# Minibinder variants against rebeccamycin O-methyltransferase

The target was rebeccamycin O-methyltransferase from Flavobacteriales.

Target sequence: MDTEKLKILASQLKNPHGEKGLQVAEMMYQTNLSMIKHALQYLDIADGDTVLEIGYGNGKHIPLLFEKTPSILYQGLEISPLMYEQAIIENKRQILNQLVGLQLYNGRDIPFSETFFDRIFTVNTIYFWEFPELFLKELYRVLKLGGRLIISFIEESFMEKMPFTNFGFTYYNKNKINRLLKEIPFEMVDYQTEKENIKSKMGEWVEREFSTVSLIKNKE

Starting binder sequence: MEETREEKIERLRKEIKILLIMMFDVAMGLAKGLLDDDEENGEYLEKLAKEYEEKKKELEEALS

Here is the predicted structure of the unmutated complex.
């Protein structure tokens, strides 16, 4: 291990990014839980399903998938080593029982064979897809015929109110989702938008608007 | 052994994406009051943004 790589690793382990990253991940888990539950409602998993999640974060929500379906096989992909390490800790028992597999990936290539998963879901990741059409093609590839892909995200109309102009995020609405799907044979079978109030740390209620998109690989 | 150009490019792309996600989460938390609107969190977001810009510049140089 070269000296520069060792310095980078040591910095990450003792870095305020690590401490702040864990704090932010906990906040995002708690505030995203309603979006996750909403997505799981439409995901319609059954015992025996093999399920993929893109961007599992700190993994605290993963046990929710097993509450009614204890026999699923879960695979998760994440780009952040910090989140991966935390998610391993949170799910140690189910990993040992070979019900949960967690991996790091590069954010582009899904390291599974075609038609591997019955169900795929992702919450709050679409803004970060570097090549969203190509990534959707990867999701289509690994999804079984008749399988479902659930994408949950905060609506563009809400995101436009945020001071993100310097970061180059891509925001989405129904029309933009349809444009992404133009060359990909997913069928959109549902688009559900919810408004909810969440309580801020300072006790004030803040409103957000999010959507859950249900896509089916229904090629005949 | 030294990192190859290709390894450096791949590392930088990954690091940039992680920073972008962290900046999104922090900015969302601050703007909606989910994180304390204080100097510490504001400085953290600025630090992330600075690292993001530095890594983007480094990536551009590696690609040229």
């Amino acid at each position: 291990m070269d000296t520069e790589k060792l310095k980078i690793l040591a910095s990450q382990l003792k870095n305020p990014h690590g401490e702040k990253g864990l704090q932010v991940a906990e906040m995002m888990y708690q505030t995203n839980l309603s979006m996750i539950k909403h997505a799981l409602q439409y995901l319609d998993i059954a015992d025996g399903d093999t399920v993929l999640e893109i961007g599992y974060g700190n993994g605290k929500h993963i046990p929710l998938l097993f509450e009614k379906t204890p026999s699923i096989l879960y695979q998760g992909l994440e780009i952040s080593p910090l989140m991966y390490e935390q998610a391993i800790i949170e799910n140690k028992r189910q990993i040992l029982n070979q019900l949960v597999g967690l991996q790091l990936y590069n954010g582009r290539d899904i390291p599974f064979s075609e038609t591997f998963f019955d169900r795929i879901f992702t919450v709050n990741t679409i803004y970060f897809w570097e090549f969203p059409e190509l990534f959707l093609k990867e999701l289509y590839r690994v999804l079984k015929l008749g399988g479902r892909l659930i994408i949950s995200f905060i609506e563009e109309s809400f995101m436009e109110k945020m001071p993100f102009t310097n970061f180059g995020f891509t925001y989405y609405n129904k029309n933009k989702i349809n444009r992404l799907l133009k060359e990909i044979p997913f069928e959109m079978v549902d688009y559900q938008t919810e408004k909810e109030n969440i309580k801020s740390k300072m006790g004030e209620w803040v409103e957000r608007e999010f959507s859950t998109v249900s896509l089916i690989k229904n090629k005949e | 052994m030294e990192e190859t150009r290709e390894e450096k490019i791949e590392r930088l792309r990954k690091e940039i994406k992680i920073l972008l996600i962290m900046m999104f989460d922090v900015a969302m938390g601050l703007a909606k009051g989910l994180l304390d609107d204080d100097e510490e969190n504001g400085e953290y977001l600025e630090k992330l943004a600075k690292e993001y810009e530095e890594k983007k510049k480094e990536l551009e140089e590696a690609l040229s």

Every structure and outcome described here was predicted by computation, and none was measured in an experiment.

## Variant 1: I21L+A27P+L34A

The model said that I21L+A27P+L34A greatly weakened the interface, so the starting design was kept. In the binder's first helix, Ile21 had rested against target Ile79 and Phe128, and Ala27 against target Phe164. Leu34, in the loop that follows, had covered target Met27, Thr31 and Ile198. The variant could not be placed reliably on the target. Proline lacks the amide hydrogen that a helix needs, which made it the likeliest cause, but the other changes may have contributed.

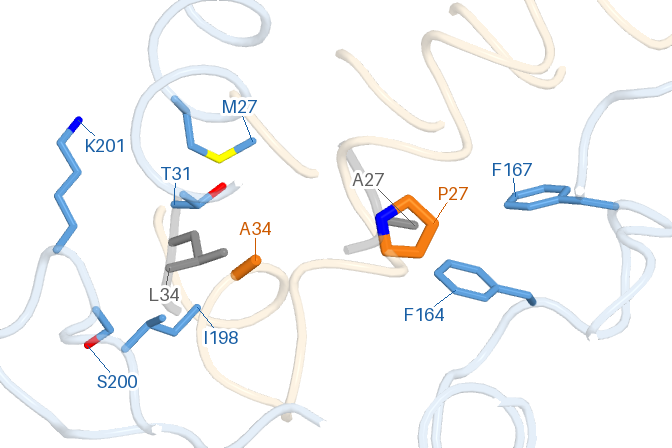
L34A and A27P laid onto the earlier pose, with old side chains gray, new ones orange, and target residues including Met27, Thr31 and Phe164 blue. Throughout, dashed lines are the polar contacts of just the one model drawn; the text follows the consensus of the predictions, so the two can differ.

## Variant 2: E40K

With E40K in place, the binder appeared to match the starting design in predicted binding, and the change was not kept. Glu40, in the binder's second helix, had formed a salt bridge with target Lys20, whereas the lysine found no lasting partner. Since even a charge reversal was tolerated, that bridge probably contributed little.

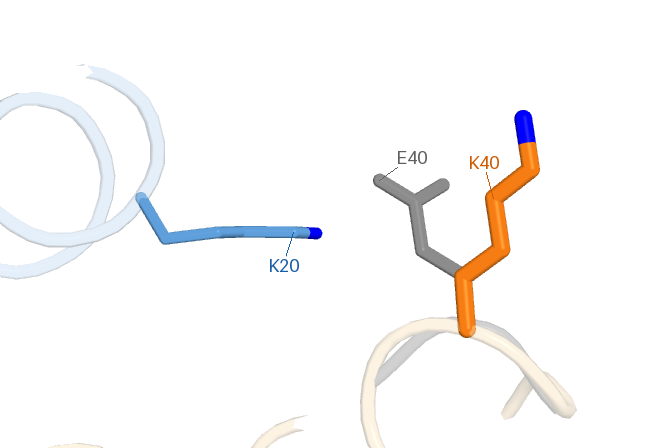
E40K beside target Lys20.

## Variant 3: N41Q

With the starting design as the baseline, N41Q left predicted affinity about the same and was set aside. Binder Asn41, also in the second helix, had hydrogen-bonded to target Lys20. The longer glutamine gave up that bond and only grazed target Gln23, again suggesting that no single polar contact with Lys20 mattered much.

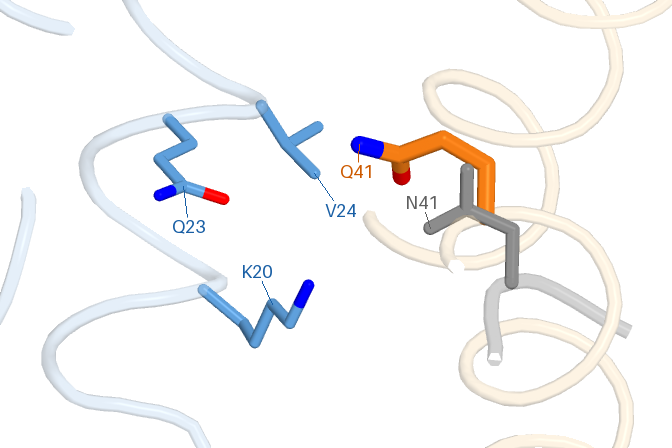
N41Q with target Lys20, Gln23 and Val24.

## Variant 4: K14V+L20Q

The binder with K14V+L20Q was predicted to outbind the starting design and became the best design so far. In its first helix, Lys14 had leaned on target Pro81, while valine settled against target Ile79 and Asn106. Binder Leu20 had sat among target Phe128, Phe167 and Phe169, and glutamine exchanged that packing for a hydrogen bond to the Phe167 backbone.

Binder Tyr52 also came against Phe167, while binder Ile21 left Ile79. Either the compact hydrophobic contact or the new backbone bond could explain the gain, as neither change was tried alone.

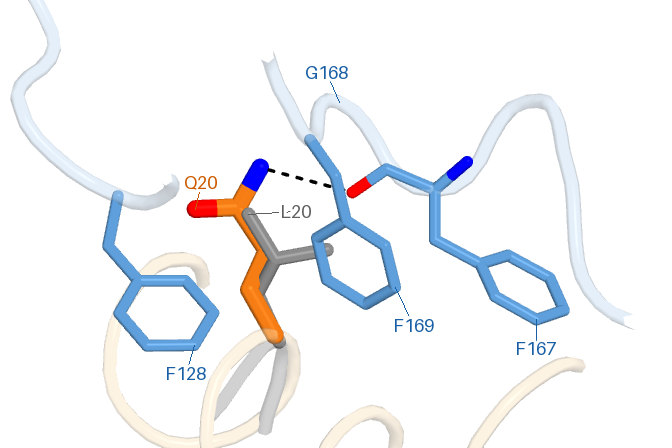
L20Q among target Phe128, Phe167, Gly168 and Phe169.

## Variant 5: K32Y

Predicted affinity after K32Y stood above that of the best design so far, and the change was carried forward. Lys32, at the end of the binder's first helix, had lain against target Phe158, Ile198 and Arg208, bringing two positive charges close together. Tyrosine kept those neighbours, reached target Thr31 and hydrogen-bonded to Arg208. The benefit probably came from replacing a repulsion with a polar bond while offering a ring to a largely hydrophobic patch.

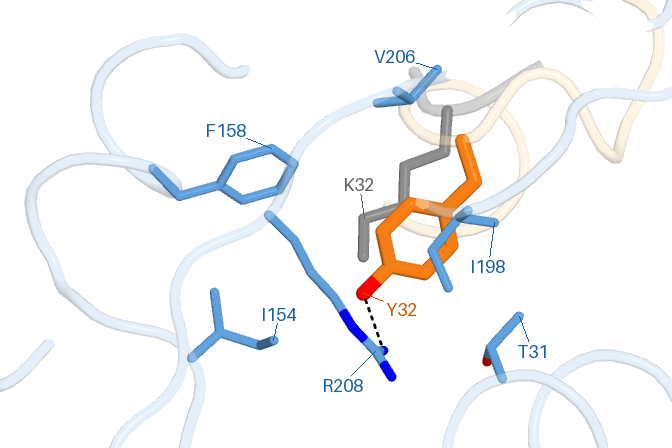
K32Y with target Thr31, Phe158, Ile198 and Arg208.

## Variant 6: I21Y+M23W

According to the model, I21Y+M23W left the interface about as strong as in the best design so far, and neither change was kept. In the binder's first helix, Tyr21 retained isoleucine's contact with target Phe128 and added target Ile79, which binder Val14 lost. Binder Met23 had touched target Phe167, and tryptophan spread onto Pro163, Phe164 and Phe169 as well. There was room for both rings, but the contacts did not explain why the extra packing brought no gain.

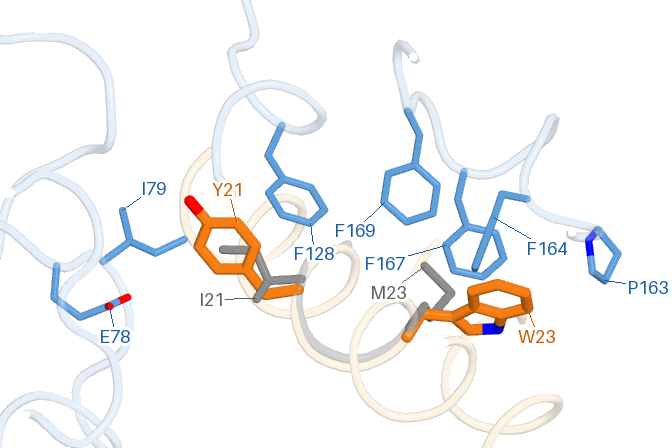
M23W and I21Y with target Ile79, Phe128, Pro163, Phe164, Phe167 and Phe169.

## Variant 7: M1Y

With M1Y in place, the binder appeared in the prediction to equal the best design so far, which was retained. Neither methionine nor tyrosine at the binder's amino terminus held a stable contact with the target, so the ring presumably had nothing to contribute.

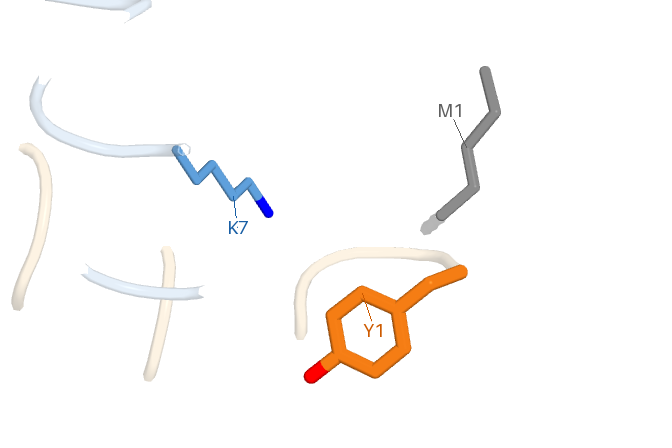
M1Y shown with target Lys7.

## Variant 8: D25F+L34Q

Relative to the best design so far, D25F+L34Q kept computed affinity near baseline and was not adopted. Asp25, in the binder's first helix, had touched target Val24 and Met28, while phenylalanine met target Met28, Asn124 and Phe128. In the binder's loop, Leu34 had contacted target Met27 and Ser200; glutamine lay against Met27 and Thr31 and hydrogen-bonded to the backbone of target Lys199. Losses elsewhere, including binder Gln20's contact with target Phe169, may have offset these additions.

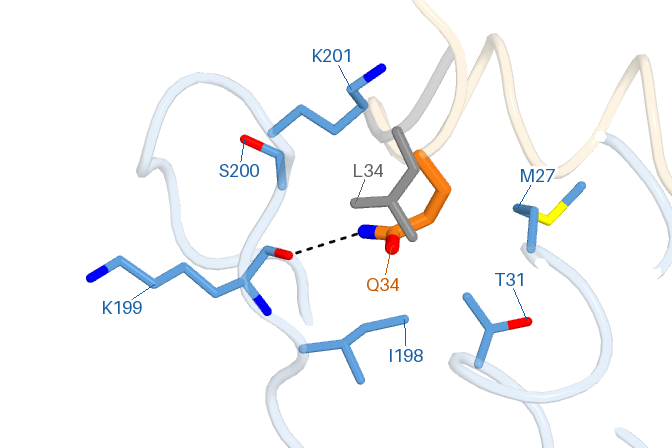
L34Q with target Met27, Thr31, Lys199 and Ser200.

## Variant 9: K17T+L34K+K47D

The binder with K17T+L34K+K47D was predicted to bind more tightly than the best design so far and took its place. In its first helix, Thr17 touched target Ile79, as lysine had. In its loop, Lys34 kept leucine's contact with target Met27, left Ser200 and hydrogen-bonded to the Lys199 backbone. In its second helix, Asp47 only brushed target His17, on which Lys47 had rested.

Binder Arg13 also gained packing against target Glu130 and Phe131, and binder Gln20 against target Phe128. No single change could be credited, particularly as Gln34 had bonded to the same backbone without a net gain.

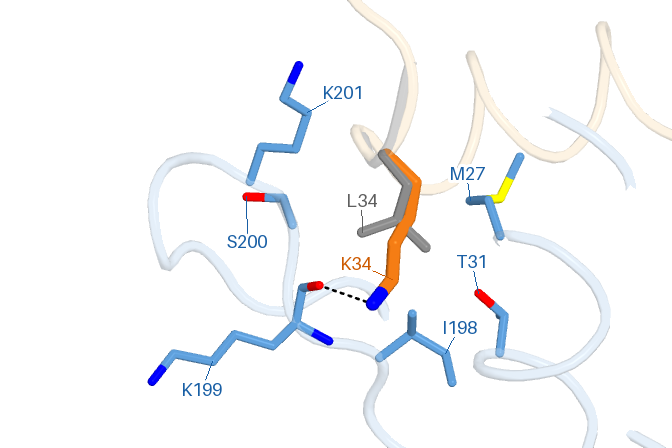
L34K with target Met27, Lys199 and Ser200.

## Variant 10: E7Q

Expected affinity after E7Q stood level with that of the best design so far, so glutamate stayed. Glu7, early in the binder's first helix, had paired with target Lys5, whereas the neutral glutamine made no persistent contact. Water competes well for exposed charges, which may be why this salt bridge was dispensable.

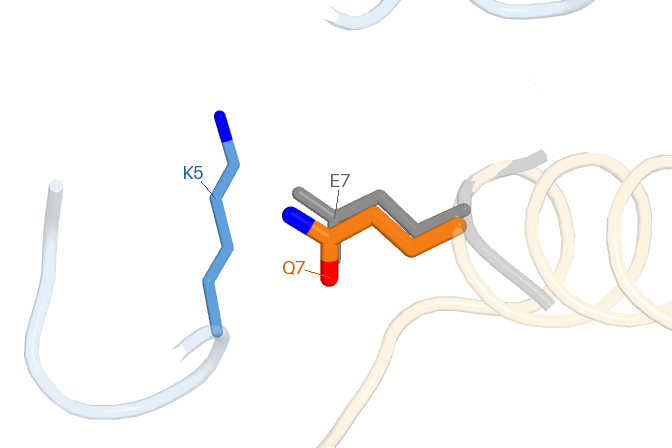
E7Q beside target Lys5.

## Variant 11: Y52F

The model indicated that Y52F preserved the interface strength of the best design so far, and the change was not taken up. Tyr52, in the binder's second helix, had both rested on target Phe167 and hydrogen-bonded to its backbone. Phenylalanine kept only the packing, suggesting that the hydroxyl added little.

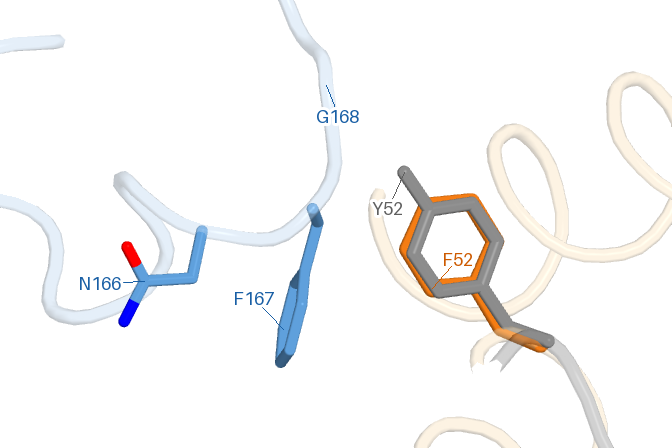
Y52F with target Asn166, Phe167 and Gly168.

## Variant 12: V14I+G33S+D47T

With V14I+G33S+D47T in place, the binder was predicted to underperform the best design so far and was dropped. Binder Ile14 kept valine's contacts with target Ile79 and Asn106 and added Leu9, while binder Thr47, like aspartate, hardly reached target His17.

The clearer difference lay in the binder's loop. Gly33 had made a backbone-to-backbone hydrogen bond with target Lys201, but serine merely skimmed target Ser200 and Lys201. Binder Lys34 lost its bond to target Lys199, and the salt bridge with Lys201 passed from binder Asp36 to Asp38. Glycine may have allowed a turn that serine disfavors, although G33S was not tested alone.

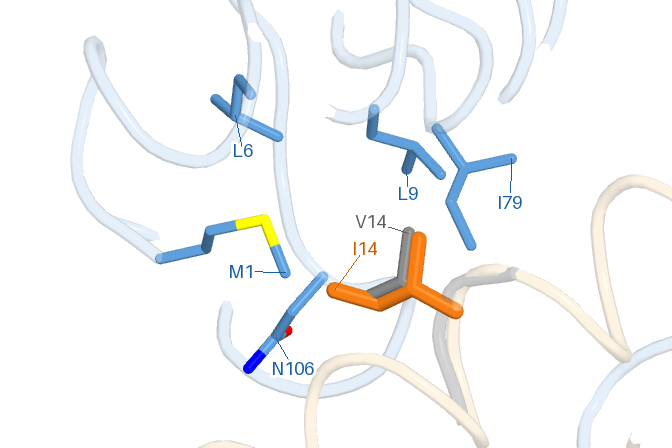
V14I with target Leu9, Ile79 and Asn106.

## Variant 13: I21M

Against the best design so far, I21M held predicted affinity at about baseline and was not kept. Binder Ile21 had touched target Phe128, and the more flexible methionine reached Ile79 too. Tyrosine had done the same, so this position seemed to accept several hydrophobic shapes without rewarding the extra reach.

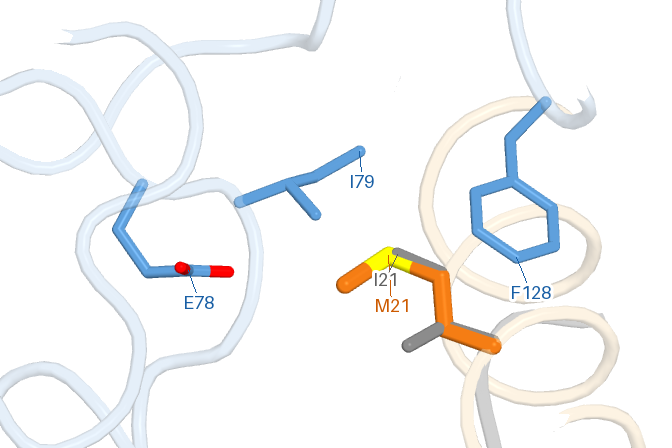
I21M with target Glu78, Ile79 and Phe128.

## Variant 14: M28Q+E51R

The binder with M28Q+E51R matched the best design so far in modelled affinity and did not replace it. Met28 of the binder's first helix had nestled among target Met28, Phe158, Met159 and Phe164, and glutamine retained only target Met28. In the binder's second helix, Glu51 had lacked a stable target partner, and arginine just grazed target Leu13 and His17. New packing may have compensated, as binder Tyr32 reached target Val206 and binder Lys34 reached target Thr31 and Ile198.

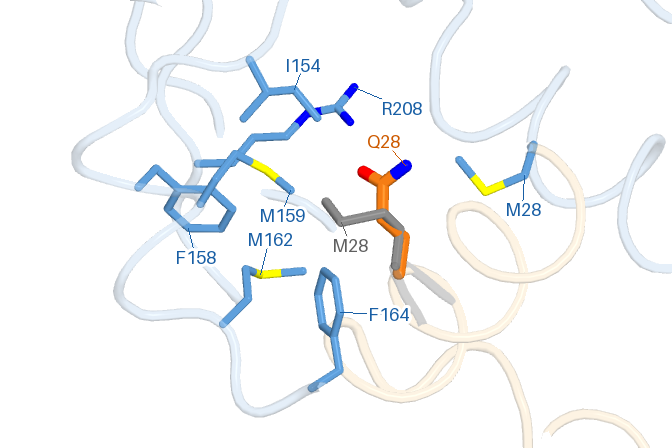
M28Q among target Met28, Phe158, Met159 and Phe164.

## Variant 15: T17I+D25Y+Y32F

Predicted affinity after T17I+D25Y+Y32F fell below that of the best design so far, and these first-helix changes were discarded. Binder Ile17 touched target Ile79 just as threonine had. Binder Tyr25 kept aspartate's contact with target Met28 and added a hydrogen bond to target Asn32.

Binder Phe32 stayed against target Phe158 and Arg208 and gained Val206, but lost Thr31, Ile198 and the hydrogen bond to Arg208. The missing hydroxyl was a plausible cause, consistent with K32Y. The bulkier Tyr25 may also have disturbed its neighbours, since binder Val26 left target Val24 and binder Met28 left target Met28.

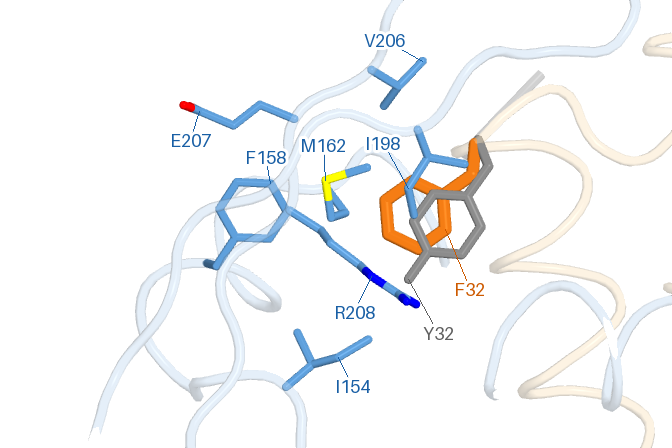
Y32F with target Phe158, Ile198, Val206 and Arg208.

## The final design

The best design overall was variant 9, which carried K14V+K17T+L20Q+K32Y+L34K+K47D and was predicted to bind far better than the start, with a confidently modelled interface.

Final binder sequence: MEETREEKIERLRVEITILQIMMFDVAMGLAYGKLDDDEENGEYLEDLAKEYEEKKKELEEALS

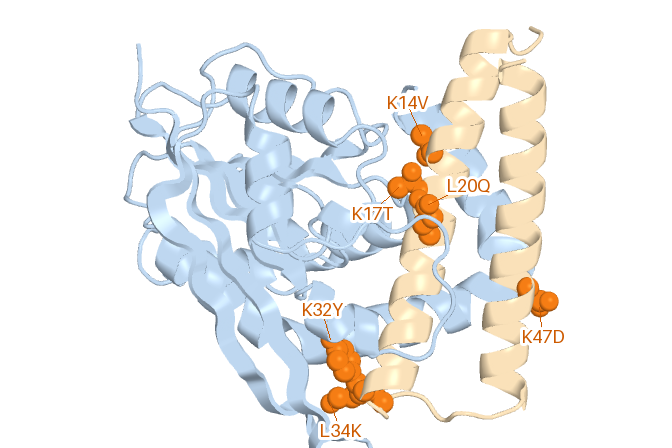
The final complex, with the target pale blue, the binder pale orange and side chains that differ from the start as orange spheres.

## What the predictions favored

The binder's first helix carried most of the interface, presenting Ile18, Ile21, Met23, Phe24 and Ala27 to a hydrophobic surface around target Ile79, Phe128, Phe164 and Phe167. The clearest preference was for tyrosine over lysine at binder position 32, where an uncharged ring could pack against target Phe158 and Ile198 and hydrogen-bond to Arg208.

Other preferences emerged only in combination. Valine at binder position 14 was favored together with a glutamine at 20 that bonded to the target backbone, and threonine at 17 together with a backbone-binding lysine at 34 and aspartate at 47. Extra bulk at binder positions 21 and 23 brought no gain, and the polar bonds from positions 7, 40, 41 and 52 were individually dispensable.

The predictions argued against a positive charge beside target Arg208. More tentatively, because these changes came in groups, they favored keeping proline out of the binder's first helix, glycine at position 33 and the tyrosine hydroxyl at position 32.